# Reading a nanobody interface with a PRC-barrel protein

The starting design is a 123-residue nanobody that lays its CDR3 loop along a strand of its target, a PRC-barrel domain-containing protein from Ermolyevavirinae.

Target sequence: MNKFKCVASSIRPDRNGNAFTLESIKKFENLEKPILVNYDQSRVVGRVTDAEVVDGKLIVSGELVVDITDLFVAPSFRSIDAYVEPDSDTLVHTNIEVMSYGLTTSHSDYEATPVEFLKED

Starting nanobody: QLQLVESGGGLVQAGGSLRLSCTASGFTYSFGWFRQGPGKEREFVASISFNGENQNYADSVKGRFTISRDNAKNTLYLQMNSLKSEDTAVYYCAAGRAVYIFGGGSEDGYDYWGKGTRVTVSS

The two are predicted to dock like this:
């Protein structure tokens, strides 16, 4: 397993028109969740083992079965409560249930960074 | 209790085009199309983000199908071009509260399903 770290998401509205409030994105903190291909529960390729929100950014670390660069770890969630921001077709999620993460070659979040593989101890 | 009603299915010759519509009875976060061919498992076709800026397609339809949505009308569309006999299926509209950052291909994220509209592609 290859240890990694990256920025997975943020409170900044994304390219898909989704935004988190600080309260909702903090729901990811202190949860361990699988990393999936196509968000398919049968296609587990790793786990997020640590998640923390710092300066409005969701910073995750964990382990992946691959060591390929230029990949992103993106969250998935069920929206419980949200509203549409009046001036911008942005859906602001105020309450969520965390589901998992996906391994992807693209990203929607402007703050997301590619996975960085950490040196083995 | 969200209701989804598909329309626009029918018989079309190979190489032809068809446009499917799905009207939701209320607001939804995620929207997508799935299909089930004769004797096959239901499979993902396409999904679209809330603001329409990100679309995801199954490899088998990429370049031929175009998904779009009209949030003012709570309506989802699928433009199907260059149709092949293997596109013959019942097409299902699906909606839900799950949010995948780059669009979802899994049925697990869709809580509401239409009854389907039949598309038959003749050779």
């Amino acid at each position: 397993m290859n240890k990694f770290k990256c920025v997975a998401s943020s409170i900044r509205p994304d390219r898909n028109g989704n935004a988190f409030t600080l309260e909702s994105i903090k729901k990811f903190e202190n949860l361990e969740k699988p990393i999936l291909v196509n968000y398919d529960q049968s296609r587990v390729v790793g786990r997020v083992t640590d998640a923390e929100v710092v300066d409005g950014k969701l910073i995750v670390s964990g382990e992946l079965v691959v060591d390929i660069t230029d990949l992103f770890v993106a969250p998935s969630f069920r929206s419980i409560d949200a509203y549409v921001e009046p001036d911008s077709d942005t859906l602001v999620h105020t309450n969520i249930e965390v589901m998992s993460y996906g391994l992807t070659t693209s990203h929607s979040d402007y703050e997301a960074t590619p996975v960085e593989f950490l040196k083995e101890d | 209790q969200l209701q989804l009603v598909e329309s626009g299915g029918g018989l079309v010759q190979a190489g032809g085009s068809l446009r499917l519509s799905c009207t939701a009875s209320g607001f939804t976060y995620s929207f997508g199309w799935f299909r089930q061919g004769p004797g096959k498992e239901r499979e993902f076709v396409a999904s679209i983000s809330f603001n329409g800026e990100n679309q995801n397609y199954a490899d088998s339809v990429k370049g031929r199908f175009t998904i779009s949505r009209d949030n003012a009308k709570n309506t989802l569309y699928l433009q199907m071009n260059s149709l092949k006999s293997e596109d013959t299926a019942v097409y299902y509209c699906a909606a839900g509260r799950a949010v995948y950052i780059f669009g979802g291909g899994s049925e697990d994220g869709y809580d509401y399903w239409g009854k389907g509209t039949r598309v038959t592609v003749s050779s």

Numbering is sequential along each chain, with no antibody scheme. Binder Arg97 and Val99 pair backbones with target Ser79 and Phe77. Binder Tyr100 rests against target Tyr39, Ser76 and Met99, while binder Asp111 forms a salt bridge with target Arg78. Binder Phe27 and Phe50 cover target Val84 and Leu91, and binder Asn51 and Asn54 hydrogen-bond to target Asn16.

All structures and binding effects here are computed, not measured. Each variant makes substitutions in the template, the best binder so far.

## 1. Val99→Thr, Tyr100→Thr, Asp111→Ile

Is there any binding benefit from these substitutions?

Prediction: None. They are a large liability, and the binder cannot be placed reliably. Losing both nonpolar packing and the salt bridge to target Arg78 may explain this, though the effects cannot be separated.

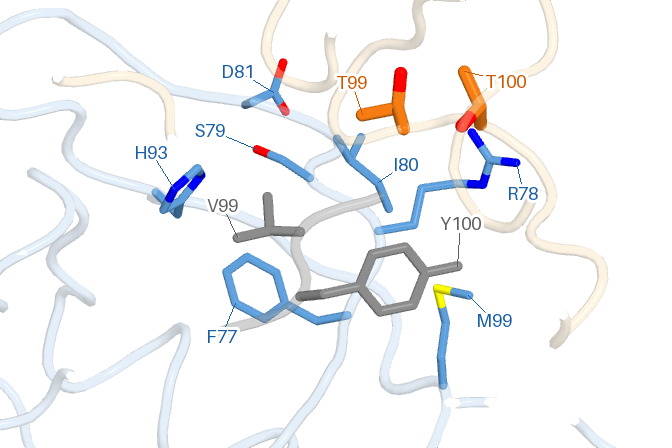
Val99→Thr and Tyr100→Thr laid onto the template's pose near target Phe77, Arg78 and Met99, with old side chains gray, new ones orange and target residues blue. Here and below, any dashes link polar atoms that lie close in one sampled model; some don't hold up in repeat predictions, and the text doesn't count them.

## 2. Arg97→Tyr

Which label fits: beneficial, detrimental or neutral?

Prediction: Neutral, so the template stays. Tyrosine keeps the backbone hydrogen bond to target Ser79, suggesting that arginine's charge is dispensable.

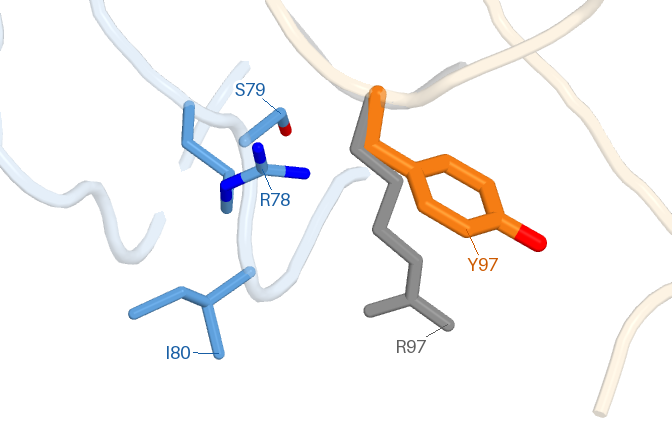
Arg97→Tyr beside target Arg78, Ser79 and Ile80.

## 3. Ile101→Asp

What is the effect on affinity?

Prediction: Affinity increases, and Asp101 enters the template. Like isoleucine, aspartate touches target Ala74, but the position now also hydrogen-bonds to target Ser108 and Tyr39. These polar contacts apparently outweigh the nearby negative charge of target Asp14.

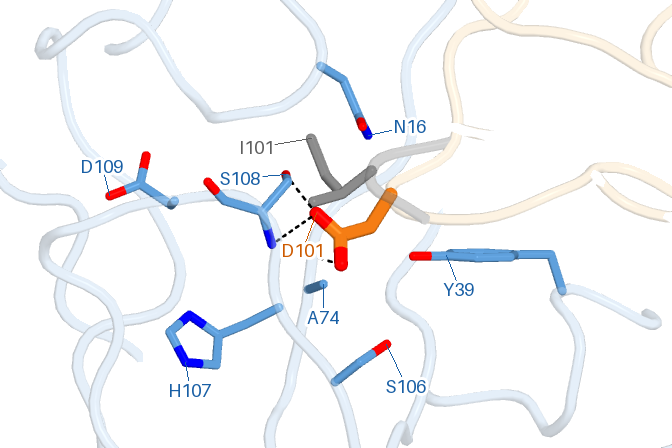
Ile101→Asp among target Asn16, Tyr39, Ala74 and Ser108.

## 4. Phe27→Lys, Ala98→Gln

How would this pair change engagement with the target?

Prediction: Engagement is essentially unchanged, and neither is kept. Binder Lys27 retains the contact with target Val84 but loses target Leu91. Glutamine leans on target Met99, as alanine does.

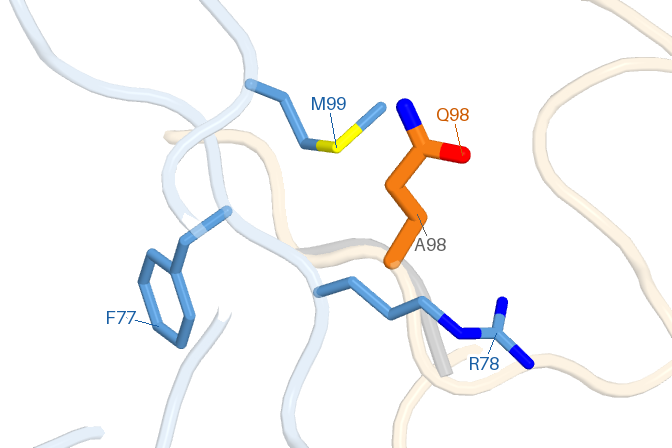
Ala98→Gln beside target Phe77, Arg78 and Met99.

## 5. Arg97→Asn

Does asparagine bring any binding benefit?

Prediction: No benefit, no harm, so arginine stays. Backbone pairing with target Ser79 persists, and a new hydrogen bond to target Arg78 yields no net gain.

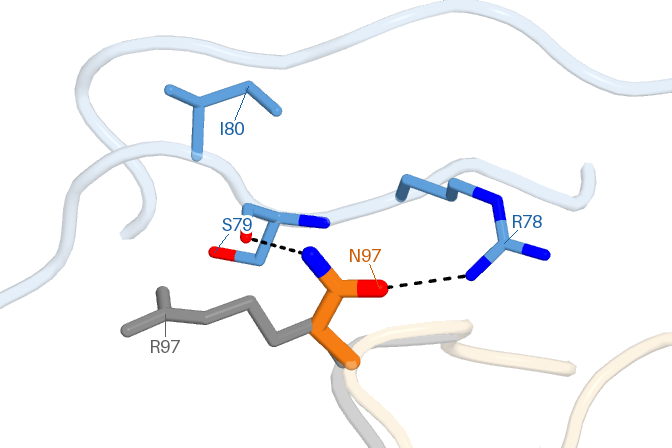
Arg97→Asn beside target Arg78, Ser79 and Ile80.

## 6. Asp108→Arg

Is this charge reversal beneficial, detrimental or neutral?

Prediction: Detrimental, and the template stands. Aspartate grazes target Gln41, and arginine only brushes target Tyr39, Asp40 and Gln41. Binder Arg97 meanwhile loses its side-chain hydrogen bonds to the target backbone, but the contacts offer no firm explanation.

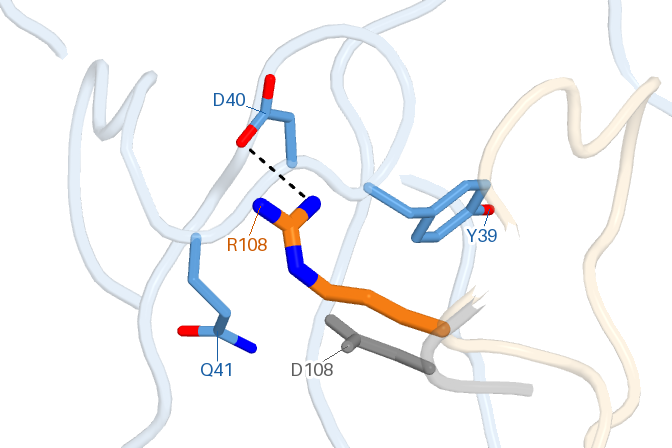
Asp108→Arg near target Tyr39, Asp40 and Gln41.

## 7. Asp101→Gly, Asp108→Gly

What do these glycines do to affinity?

Prediction: Affinity decreases, so both aspartates stay. Binder Gly101 makes backbone hydrogen bonds but has no carboxylate to offer target Ser108, and binder Gly108 has no lasting contact. Lost side-chain bonding or added loop flexibility could be responsible.

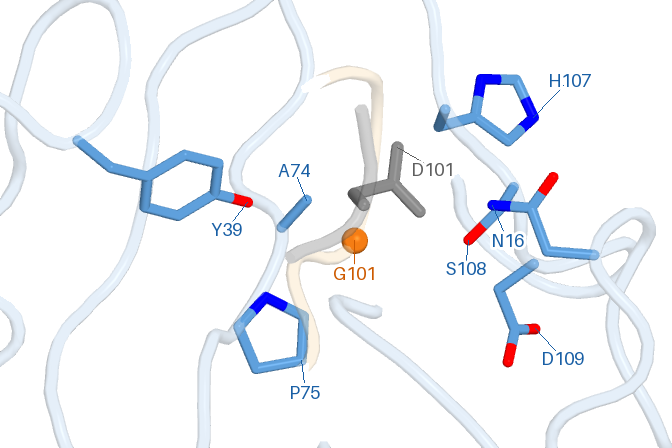
Asp101→Gly among target Tyr39, Pro75 and Ser108.

## 8. Tyr29→Ile, Glu53→Arg, Val99→Trp

How would these substitutions change engagement?

Prediction: They strengthen it, and all three enter the template. Tryptophan preserves valine's backbone bond and packing with target Phe77 while also reaching target Asn16, Asn18 and Ser108. Binder residue 29 trades target Ser79, Ala82 and Leu91 for target His93, and binder Phe27 settles onto target Ser79, Asp81 and Ala82. Binder residue 53 stays peripheral. Fuller packing is a plausible cause, but no single substitution can take the credit.

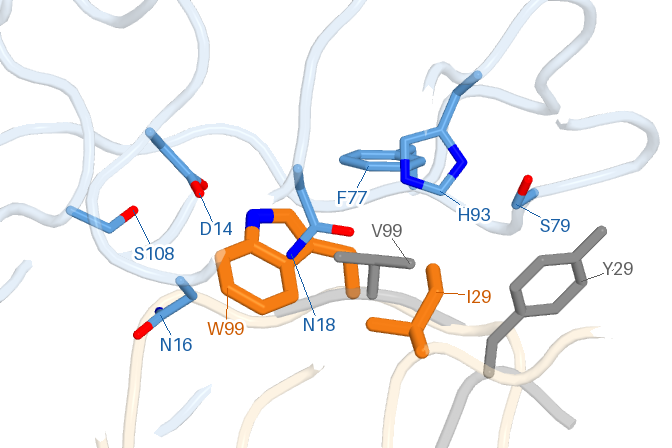
Val99→Trp and Tyr29→Ile among target Asn16, Asn18, Phe77 and His93.

## 9. Arg97→Gly

Is there any binding benefit from glycine here?

Prediction: None. It is a large liability and is dropped. The backbone bond to target Ser79 disappears and the binder shifts. Since tyrosine and asparagine are tolerated in earlier templates, glycine's flexibility is a likelier cause than the lost charge.

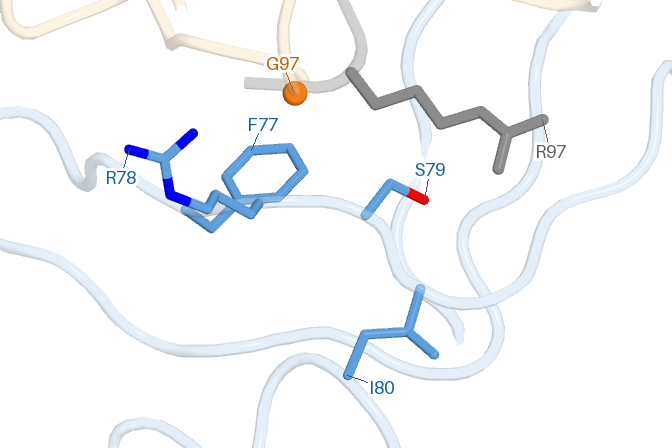
Arg97→Gly beside target Phe77, Arg78 and Ser79.

## 10. Asn54→Gln, Asp101→Pro

Which label suits this pair: beneficial, detrimental or neutral?

Prediction: Detrimental, and neither is kept. The longer glutamine misses the hydrogen bond to target Asn16. Proline, lacking both a backbone NH and a carboxylate, touches target Tyr39 but loses the bonds to it and to target Ser108. Either loss could matter.

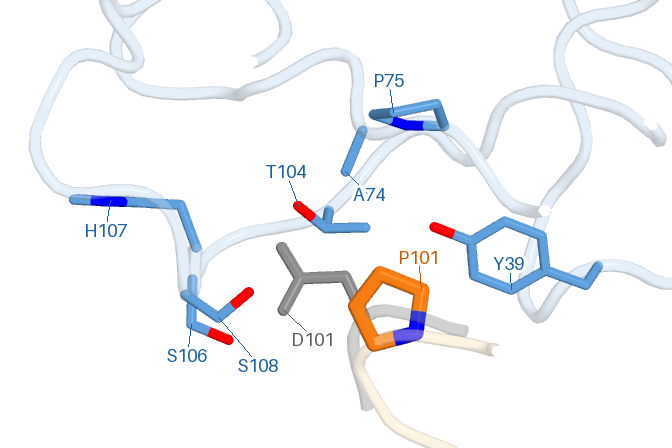
Asp101→Pro among target Tyr39, Ala74 and Ser108.

## 11. Arg97→Phe, Tyr100→Thr, Asp111→Lys

How does affinity respond?

Prediction: Affinity decreases sharply, so the template stands. Phenylalanine loses the backbone pairing with target Ser79. Threonine hydrogen-bonds to target Tyr39 but no longer reaches target Met99. Lysine puts a positive charge beside target Arg78, probably turning a salt bridge into repulsion.

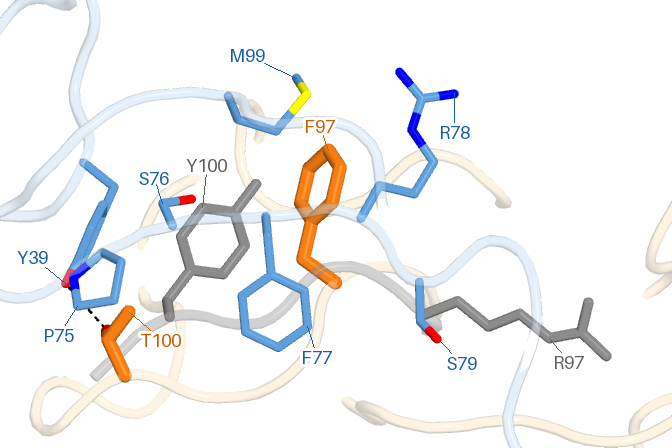
Tyr100→Thr and Arg97→Phe near target Tyr39, Arg78, Ser79 and Met99.

## 12. Phe102→Ile, Asp108→Arg

How would this pair alter engagement?

Prediction: It strengthens engagement, and both enter the template. Isoleucine keeps phenylalanine's contact with target Tyr39. Where aspartate has no stable partner, arginine lies against that tyrosine and hydrogen-bonds to the backbone of target Asn38 and Tyr39. Arginine alone is detrimental in variant 6, so its fit may depend on the smaller Ile102 or on the binder's intervening changes.

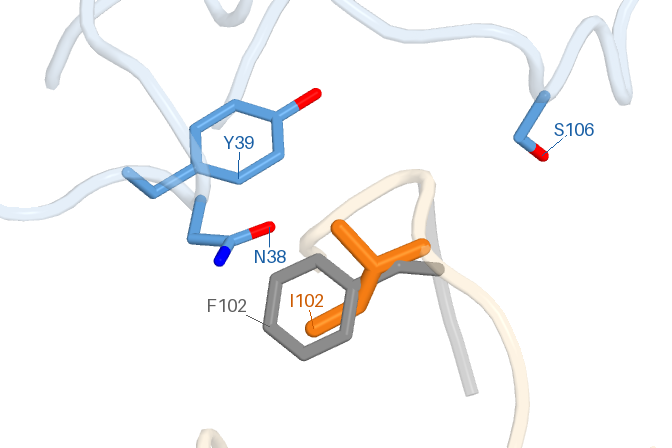
Phe102→Ile beside target Asn38, Tyr39 and Ser106.

## 13. Phe50→Tyr, Arg97→Asn, Trp99→Val

Does this combination offer any binding benefit?

Prediction: None. It is a liability and is dropped. Binder residue 50 loses its backbone bond to target Asn16. Valine holds target Phe77 but gives up target Asn16 and Ser76. Asparagine, neutral in variant 5, still pairs with target Ser79, so suspicion falls on the other two substitutions.

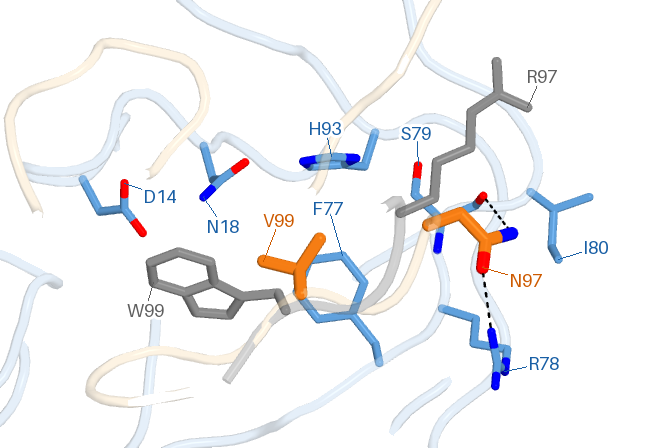
Trp99→Val and Arg97→Asn near target Phe77, Arg78 and Ser79.

## 14. Asn51→Thr, Arg97→Asn, Trp99→Val

Is this set beneficial, detrimental or neutral?

Prediction: Strongly detrimental, and the template stands. Threonine touches target Val84 and Asp89 but loses the hydrogen bonds to the backbone of target Arg15 and Asn16. The other substitutions behave much as in variant 13, so the steeper decline suggests that binder Asn51 is an anchor.

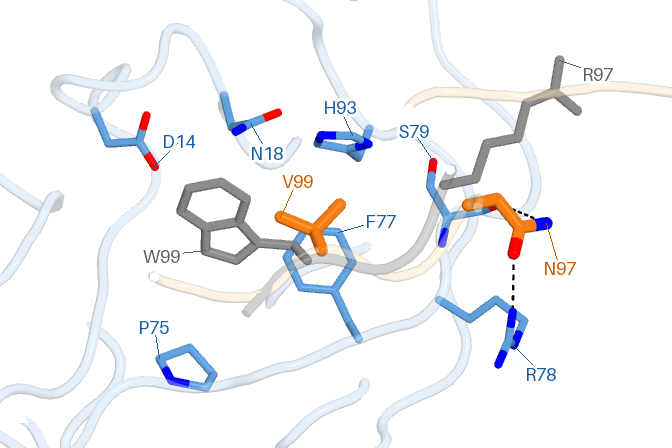
Trp99→Val and Arg97→Asn near target Pro75, Phe77, Arg78 and Ser79.

## 15. Phe50→Asp, Ala98→Gly, Tyr100→Leu

What effect do these substitutions have on affinity?

Prediction: Affinity decreases greatly, and none is kept. No dependable bound structure emerges, so explanations are tentative. Aspartate would bring negative charge to target Val84, Leu91 and Asp89, while glycine and leucine could erode the packing around target Met99.

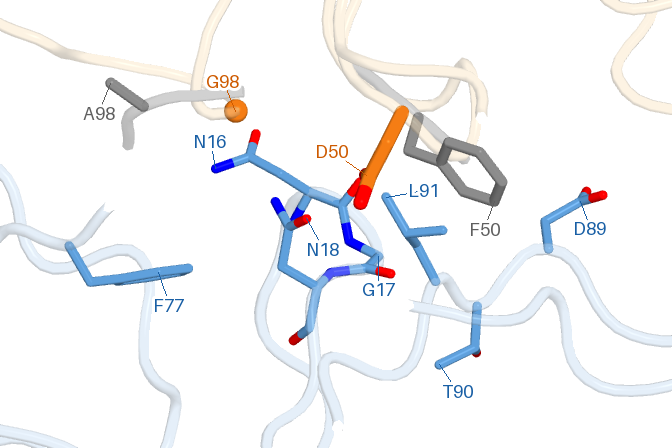
Phe50→Asp and Ala98→Gly laid onto the template's pose near target Asn16, Phe77, Asp89 and Leu91.

## 16. Phe27→Tyr, Thr28→Tyr

How would these tyrosines change engagement?

Prediction: They leave it about the same, and neither is kept. Binder Tyr27 preserves phenylalanine's packing and adds hydrogen bonds to target Ser79 and Asp81, while binder residue 28 still only skims target Leu91. Packing lost by binder Trp99 and Arg108 may offset the additions.

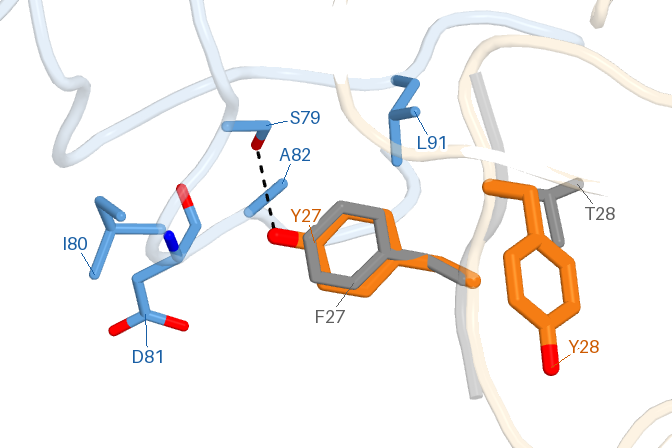
Phe27→Tyr and Thr28→Tyr beside target Ser79, Asp81, Ala82 and Leu91.

## What this target wants from a binder

The best design is variant 12, predicted to bind far better than the start. It carries Tyr29→Ile, Glu53→Arg, Val99→Trp, Ile101→Asp, Phe102→Ile and Asp108→Arg.

Final nanobody: QLQLVESGGGLVQAGGSLRLSCTASGFTISFGWFRQGPGKEREFVASISFNGRNQNYADSVKGRFTISRDNAKNTLYLQMNSLKSEDTAVYYCAAGRAWYDIGGGSERGYDYWGKGTRVTVSS

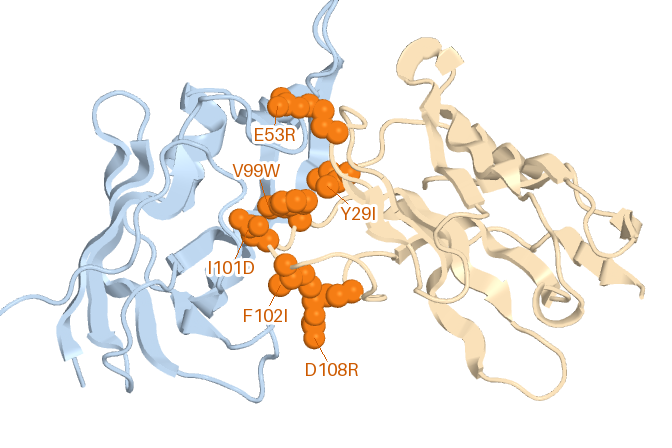
The final complex, with the target pale blue, the binder pale orange and side chains that differ from the start as orange spheres.

The predictions favor a binder whose positions 97 and 99 pair backbones with target Ser79 and Phe77. Position 97 accepts arginine, tyrosine or asparagine, while the preferred combinations have large aromatics at 99 and 100. Aspartate at binder position 101, bonding to target Ser108, is the only gain shown in isolation.

Around this core, the favored binder keeps Phe50 over target Val84 and Leu91, Asn51 on the backbone of target Arg15 and Asn16, and Asp111 opposite target Arg78. Its Ile102 and Arg108 are supported as a pair against target Tyr39, and its position 27 appears tolerant.

The predictions disfavor glycine at binder position 97. On the less direct evidence of combined substitutions, they also disfavor glycine or proline at 101, smaller side chains at 100, threonine at 51, an acid at 50 and loss of the acid at 111.